# Reshaping a nanobody against a head decoration protein

The starting design was a 118-residue nanobody aimed at the head decoration protein from Mycolicibacterium fortuitum.

Target sequence: MTDISVHSSSYQVDNREWLVGTHGVDLTPGVTLDISKFTQGTHFQNGFIKSGTVLAKITASGLYGPYDDSLSNGQEVAAGLLFSFIKAVDTTGAVKTKASGALFVHGGVKESKLPANSGINANAKTDLSKIVWL

Starting nanobody: EVQLQASGGGLVQPGGSLRLSCAASGISLSYYNLSWYRQAPGKQREVVATITDDDRAFYQDSVEGRFTISRDMAKNTVYLQMNSLKPEDTAVYFCNAKSAEDPHLKYWGQGTQVTVSS

Computed backbone of the complex, before any changes:
Amino acid sequence: MTDISVHSSSYQVDNREWLVGTHGVDLTPGVTLDISKFTQGTHFQNGFIKSGTVLAKITASGLYGPYDDSLSNGQEVAAGLLFSFIKAVDTTGAVKTKASGALFVHGGVKESKLPANSGINANAKTDLSKIVWL
Amino acid sequence: EVQLQASGGGLVQPGGSLRLSCAASGISLSYYNLSWYRQAPGKQREVVATITDDDRAFYQDSVEGRFTISRDMAKNTVYLQMNSLKPEDTAVYFCNAKSAEDPHLKYWGQGTQVTVSS
């Protein structure tokens, strides 16, 4: 039996420190992210898109990108938070074009625990009407 | 034709106050979430305050406690009271109305310059 520590058993852990309680966690609709809309150095952490990133539906494609209220393609309307971090690079390190994710739309959120550059702002909160901000 | 007319900008010393106004025609602001944005030279436009169609207010952290957004539906106008102004508040300020029922429907006002300098 090989020592389990030799298997590089460390995993990227998504602690979701922004999530308050378990309300709404079982109703997280599946979405497809358009990774090309996410920016290296802003939305990525170690090849992952961070949980708690504010997502918006792109009207033309039906895919999801980061919320950006300066746009007019649908990204200006916040739809929810990315519930779980998403590996945005493949095994070669190349950035994927699409990835599956889950959308957190209802429940309690501690704003101060959202990741840097989550996109949250006063305008996004008006769109996220089912979220209680703590 | 929908128009948002922002006014009330000017030159003020640090610690001073200004009140911005944004009067609307062509829409009733009672059906809109109303926001003030600002853009400093070389920076991206950012939202500083929003008031919902049901009177809930949200603020950027850097202005909370100093700025107050309010509205007067009889005058179809949204206001931004800016107190304890700092040099970093220097920017062009824009009002924005986003439909509460269809958030893709939005209108922008013309900017008004706020300059805070000693």

Every structure and binding effect described here was computed, not measured. Residues are numbered sequentially along each chain, not by an antibody scheme.

The nanobody sat across a target helix and a neighboring loop. Its framework residue Y37 hydrogen-bonded to target D69 and N123, while V47 rested on target N121, A122 and N123. From CDR2, T50, T52 and F58 together covered helix residues A122, K125 and T126.

In CDR3, K98 hydrogen-bonded to target N123 and formed a salt bridge with D127. Binder P103, H104 and K106 met the target loop, around L71, G74, E76 and V77. Each trial was built from and compared with the reference, meaning the best design so far.

## Trial 1: T50->F and K106->Y

With T50->F in CDR2 and K106->Y in CDR3, the nanobody was expected to be a much weaker binder. T50 had rested against target A122 and T126, and K106 had hydrogen-bonded to the backbone of target L71. The variant could not be placed reliably. A phenyl ring may have crowded the helix, but the two mutations' effects could not be separated.

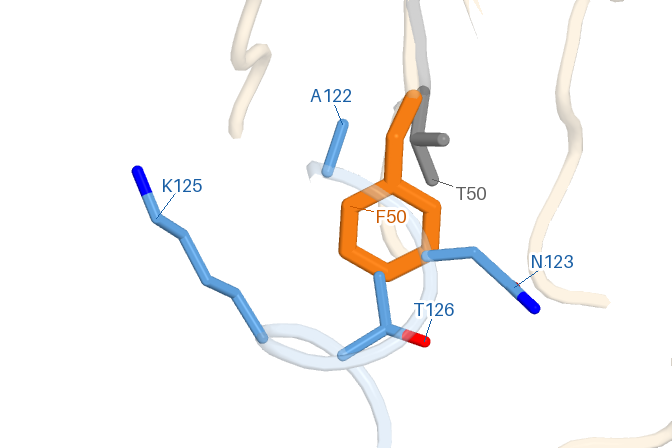
T50->F overlaid on the reference pose, with the old side chain gray, the new one orange, and target A122, N123, K125 and T126 blue. The close-ups each come from a single predicted structure, whose polar contacts are dashed; a bond that most other predictions lack is treated as absent in the text.

## Trial 2: K98->Y

K98->Y, in CDR3, was expected to give a far weaker binder. The lysine had linked target N123 and D127, and no dependable binding arrangement emerged for the tyrosine. A neutral ring cannot form a salt bridge with aspartate, so lost charge pairing was a plausible cause.

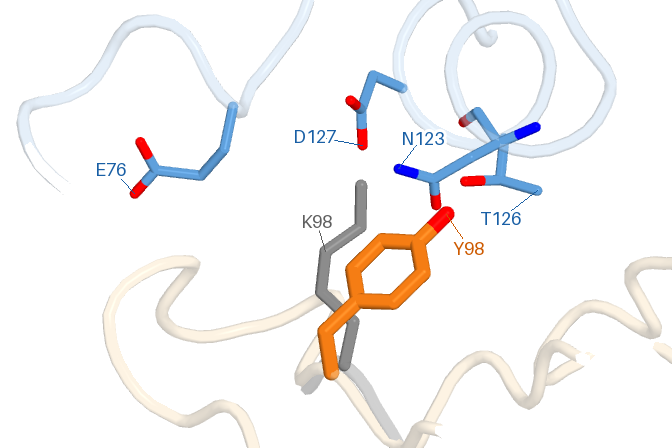
K98->Y overlaid on the reference pose, beside target E76, N123, T126 and D127.

## Trial 3: K106->H

K106->H left predicted binding about the same. Position 106 traded its hydrogen bond to the target L71 backbone for packing against E76. Binder S35 gained a hydrogen bond to target N123 and binder K98 one to the E76 backbone, but binder H104 lost its bond to E76. Gains and losses apparently balanced, and the mutation was not kept.

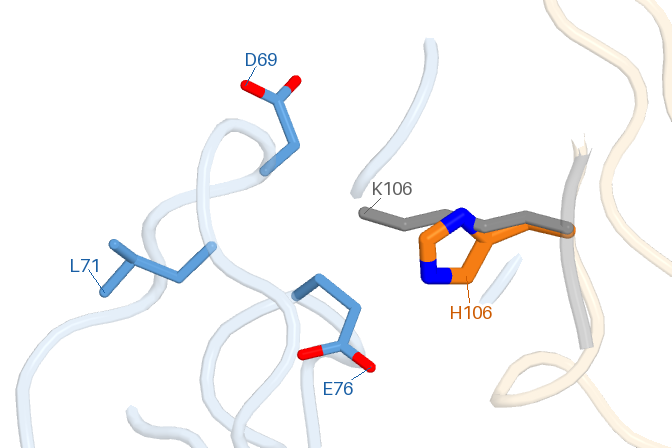
K106->H with target D69, L71 and E76.

## Trial 4: F58->Y

A much weaker binder was expected from F58->Y in CDR2. The phenylalanine had lain against target A122, K125 and T126, whereas the variant's placement was uncertain. Tyrosine adds only a hydroxyl, and the contacts did not explain so large a penalty.

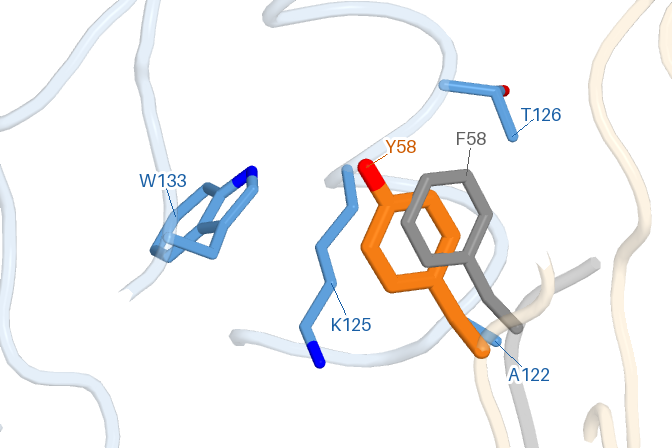
F58->Y with target A122, K125, T126 and W133.

## Trial 5: T50->N and F58->Y

Combining T50->N with F58->Y was also expected to make a far weaker binder. Both original residues had touched target A122 and T126, and the new pair yielded no trustworthy complex. Asparagine's polar amide evidently did not make up for the tyrosine.

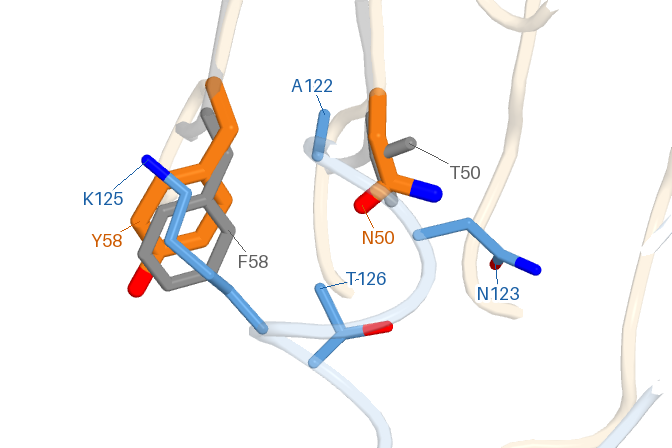
T50->N and F58->Y with target A122, N123, K125 and T126.

## Trial 6: F58->D

The F58->D variant was expected to be a weaker binder, so the starting design remained the reference. Its position on the target was unresolved. A short, charged aspartate probably could not replace the broad nonpolar face that phenylalanine had presented to target A122, K125 and T126.

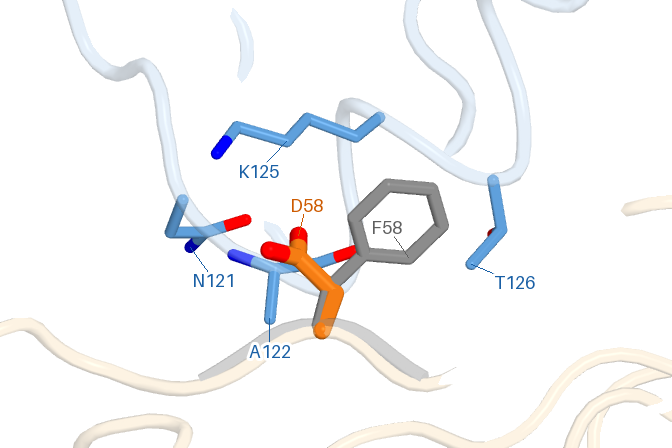
F58->D overlaid on the reference pose, near target N121, A122, K125 and T126.

## Trial 7: T50->S and F58->Y

T50->S together with F58->Y was expected to give a much stronger binder, which became the reference. S50 still touched target A122 but no longer packed against T126. Y58 kept the old ring's contacts with target A122, K125 and T126 and also reached W133, while binder Y37 gained packing against target N123.

The same tyrosine had fared badly alongside threonine or asparagine, so its effect depended on position 50. Serine is smaller than either and may have left room for the ring to settle against the helix. T50->S was never tried alone, so the tyrosine's own share of the gain remained unknown.

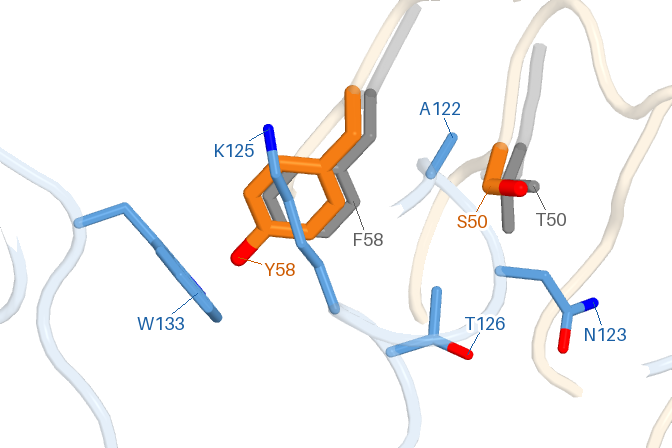
T50->S and F58->Y with target A122, N123, K125, T126 and W133.

## Trial 8: H104->Y

With H104->Y in CDR3, the design was expected to be a stronger binder, and the mutation was carried forward. Histidine had hydrogen-bonded to target E76 and touched V77. Tyrosine gave up that bond but spread across target T59, G74 and V77, suggesting that a larger ring suited this loop surface. Target E76 found other partners: its backbone hydrogen-bonded to binder K98, and binder K106 lay against it in a salt bridge.

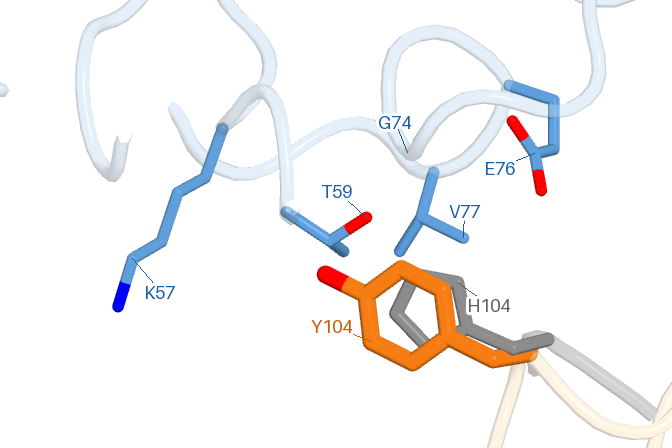
H104->Y with target K57, T59, G74, E76 and V77.

## Trial 9: Y58->R

Y58->R was expected to produce a far weaker binder and was dropped. Tyrosine had covered target A122, K125, T126 and W133, but arginine gave no convincing fit. Losing the ring and bringing a positive charge near target K125 may both have hurt.

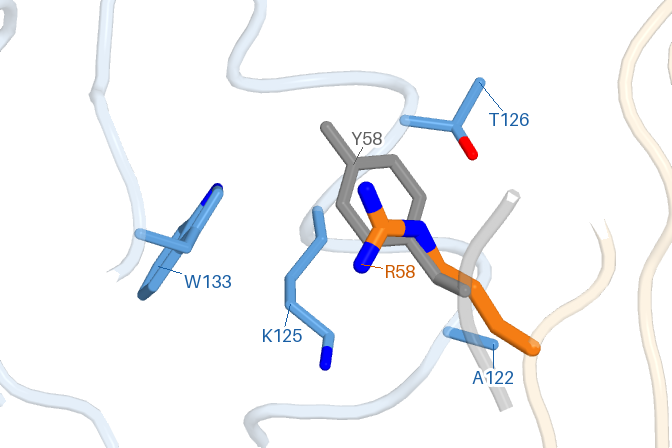
Y58->R with target A122, K125, T126 and W133.

## Trial 10: D102->N

After D102->N in CDR3, the nanobody was expected to bind about as well as the reference, which stayed in place. Neither residue made lasting contact with the target, which may be why removing the charge mattered little. Binder K98 lost its hydrogen bond to the target E76 backbone and binder K106 its packing against E76, at no clear cost.

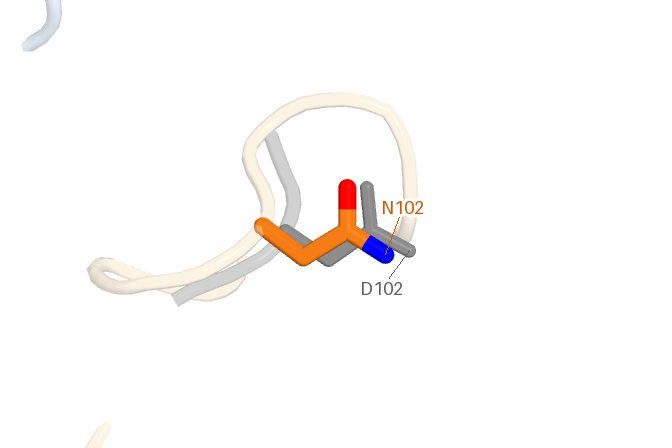
D102->N, with no target residue close enough to be drawn.

## Trial 11: K106->H

K106->H, made on the current reference, was expected to yield a stronger binder and was kept. Histidine replaced the salt bridge to target E76 with a hydrogen bond and remained packed against it. Binder S35 gained a hydrogen bond to target N123, and binder K98 gained packing against D127.

This mutation had been neutral in trial 3, where H106 made no hydrogen bond to target E76 and binder H104 lost its own. With tyrosine at 104, that bond was no longer there to lose. This could explain the difference, although CDR2 had also changed in between.

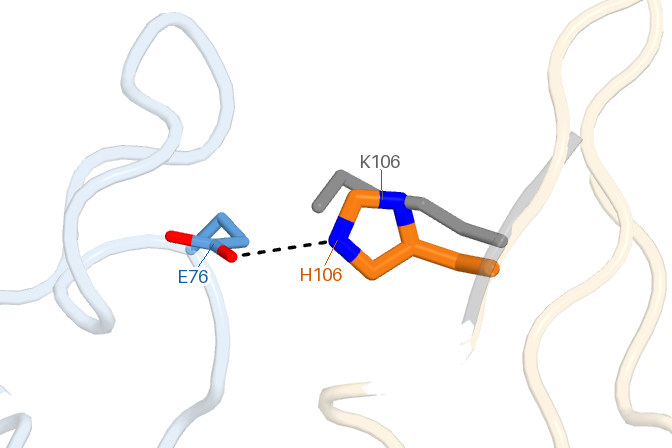
K106->H with target E76.

## Trial 12: P103->L

Neither a stronger nor a weaker binder was expected from P103->L in CDR3, and the proline stayed. Leucine preserved the contact with target V77 and extended to D127. However, target N123 lost its hydrogen bond to binder S35 and its packing with binder Y37, perhaps offsetting the added reach.

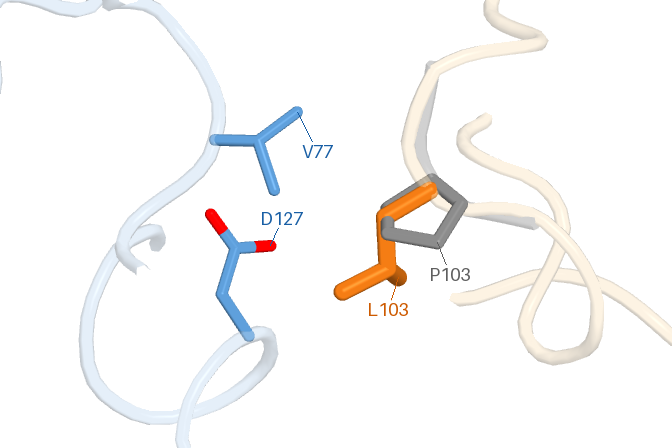
P103->L with target V77 and D127.

## Trial 13: N96->Y

N96->Y, in CDR3, made no appreciable difference to expected binding and was not adopted. Asparagine and tyrosine each only grazed target N123, so the larger side chain seemed to add no useful surface.

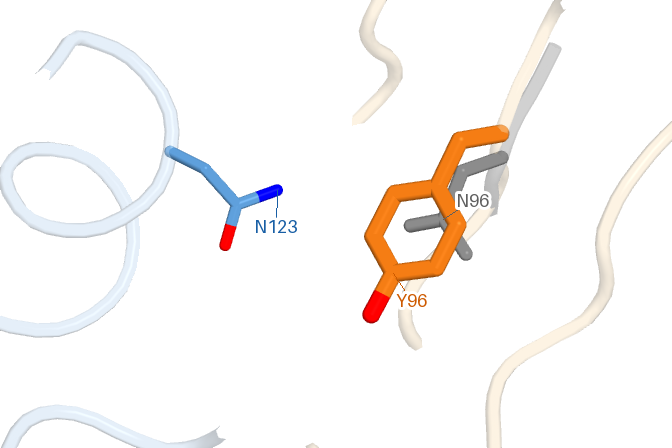
N96->Y with target N123.

## Trial 14: R56->S and H106->K

The variant carrying R56->S in CDR2 and H106->K was expected to be a much weaker binder. R56 had just brushed target S129, and serine made no consistent contact. Lysine at 106 still lay against target E76 but lacked histidine's hydrogen bond. Target N123 also lost its bond to binder S35 and its packing with Y37, and binder K98 no longer packed against D127.

Undoing trial 11 probably accounted for part of the drop, but R56->S was never tested separately. Neither mutation was kept.

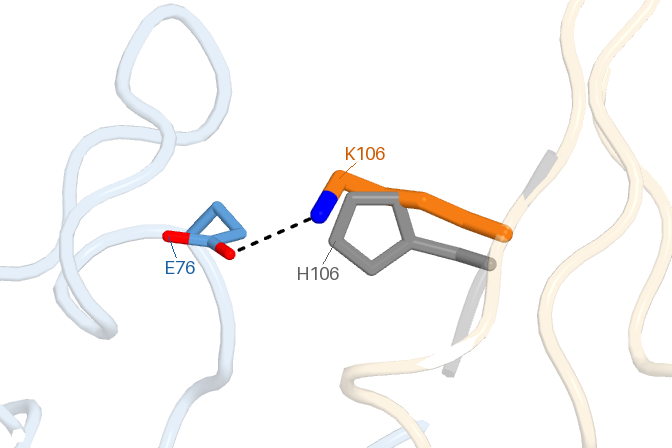
H106->K with target E76.

## Trial 15: K98->I

A far weaker binder was expected with K98->I. Lysine had hydrogen-bonded to target N123 and the E76 backbone while lying against D127 in a salt bridge. Isoleucine's side chain can make none of those polar interactions, and the variant had no reliable placement. As with tyrosine in trial 2, the likely problem was the loss of a long, positively charged side chain.

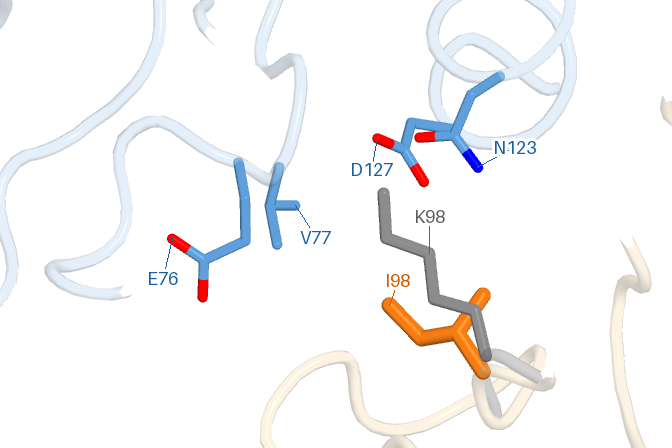
K98->I overlaid on the reference pose, near target E76, V77, N123 and D127.

## Trial 16: S50->L

S50->L was expected to make the nanobody a much weaker binder. In the reference, serine touched target A122 and hydrogen-bonded to the N123 backbone. Leucine pressed against A122, N123 and T126 but lacked that bond. Binder N33 lost its packing against target T126, while target N123 lost the S35 hydrogen bond and Y37 packing. The extra bulk probably held these neighbors away from the helix.

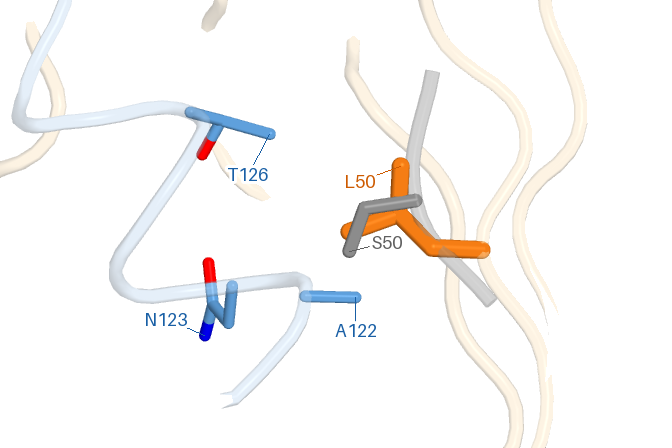
S50->L with target A122, N123 and T126.

## The final design: T50->S, F58->Y, H104->Y and K106->H

The best design overall came from trial 11. It had a confidently modelled interface and was expected to be a much stronger binder than the starting nanobody.

Final nanobody: EVQLQASGGGLVQPGGSLRLSCAASGISLSYYNLSWYRQAPGKQREVVASITDDDRAYYQDSVEGRFTISRDMAKNTVYLQMNSLKPEDTAVYFCNAKSAEDPYLHYWGQGTQVTVSS

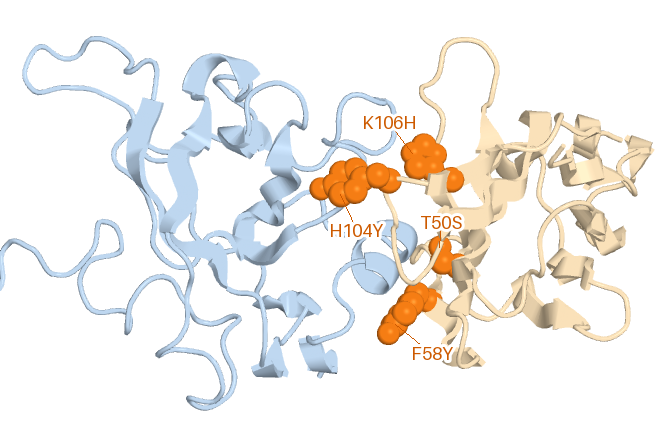
The final complex, with the target pale blue, the binder pale orange, and side chains that differ from the start as orange spheres.

## What this target wants from a binder

The predictions favored a close, polar fit around target N123, supplied by binder S35, Y37, S50 and K98. Lysine at 98 also paired with target D127 and reached the E76 backbone, tying the helix and loop contacts together. Binder N33, V47 and T52 lined the helix too, although they, like S35 and Y37, were never varied.

In CDR2, the preferred combination was a small serine at 50 with tyrosine at 58, whose ring spanned the target helix and reached W133. On the loop side, the models favored tyrosine at 104 over target T59, G74 and V77 and, in that setting, a hydrogen-bonding histidine at 106 beside E76. The substitutions tried at binder positions 96, 102 and 103 made little difference.

The predictions argued against uncharged replacements for K98, bulky residues at 50 and charged residues at 58. They also disfavored tyrosine at 58 when position 50 held threonine or asparagine, so those two side chains were best chosen as a pair.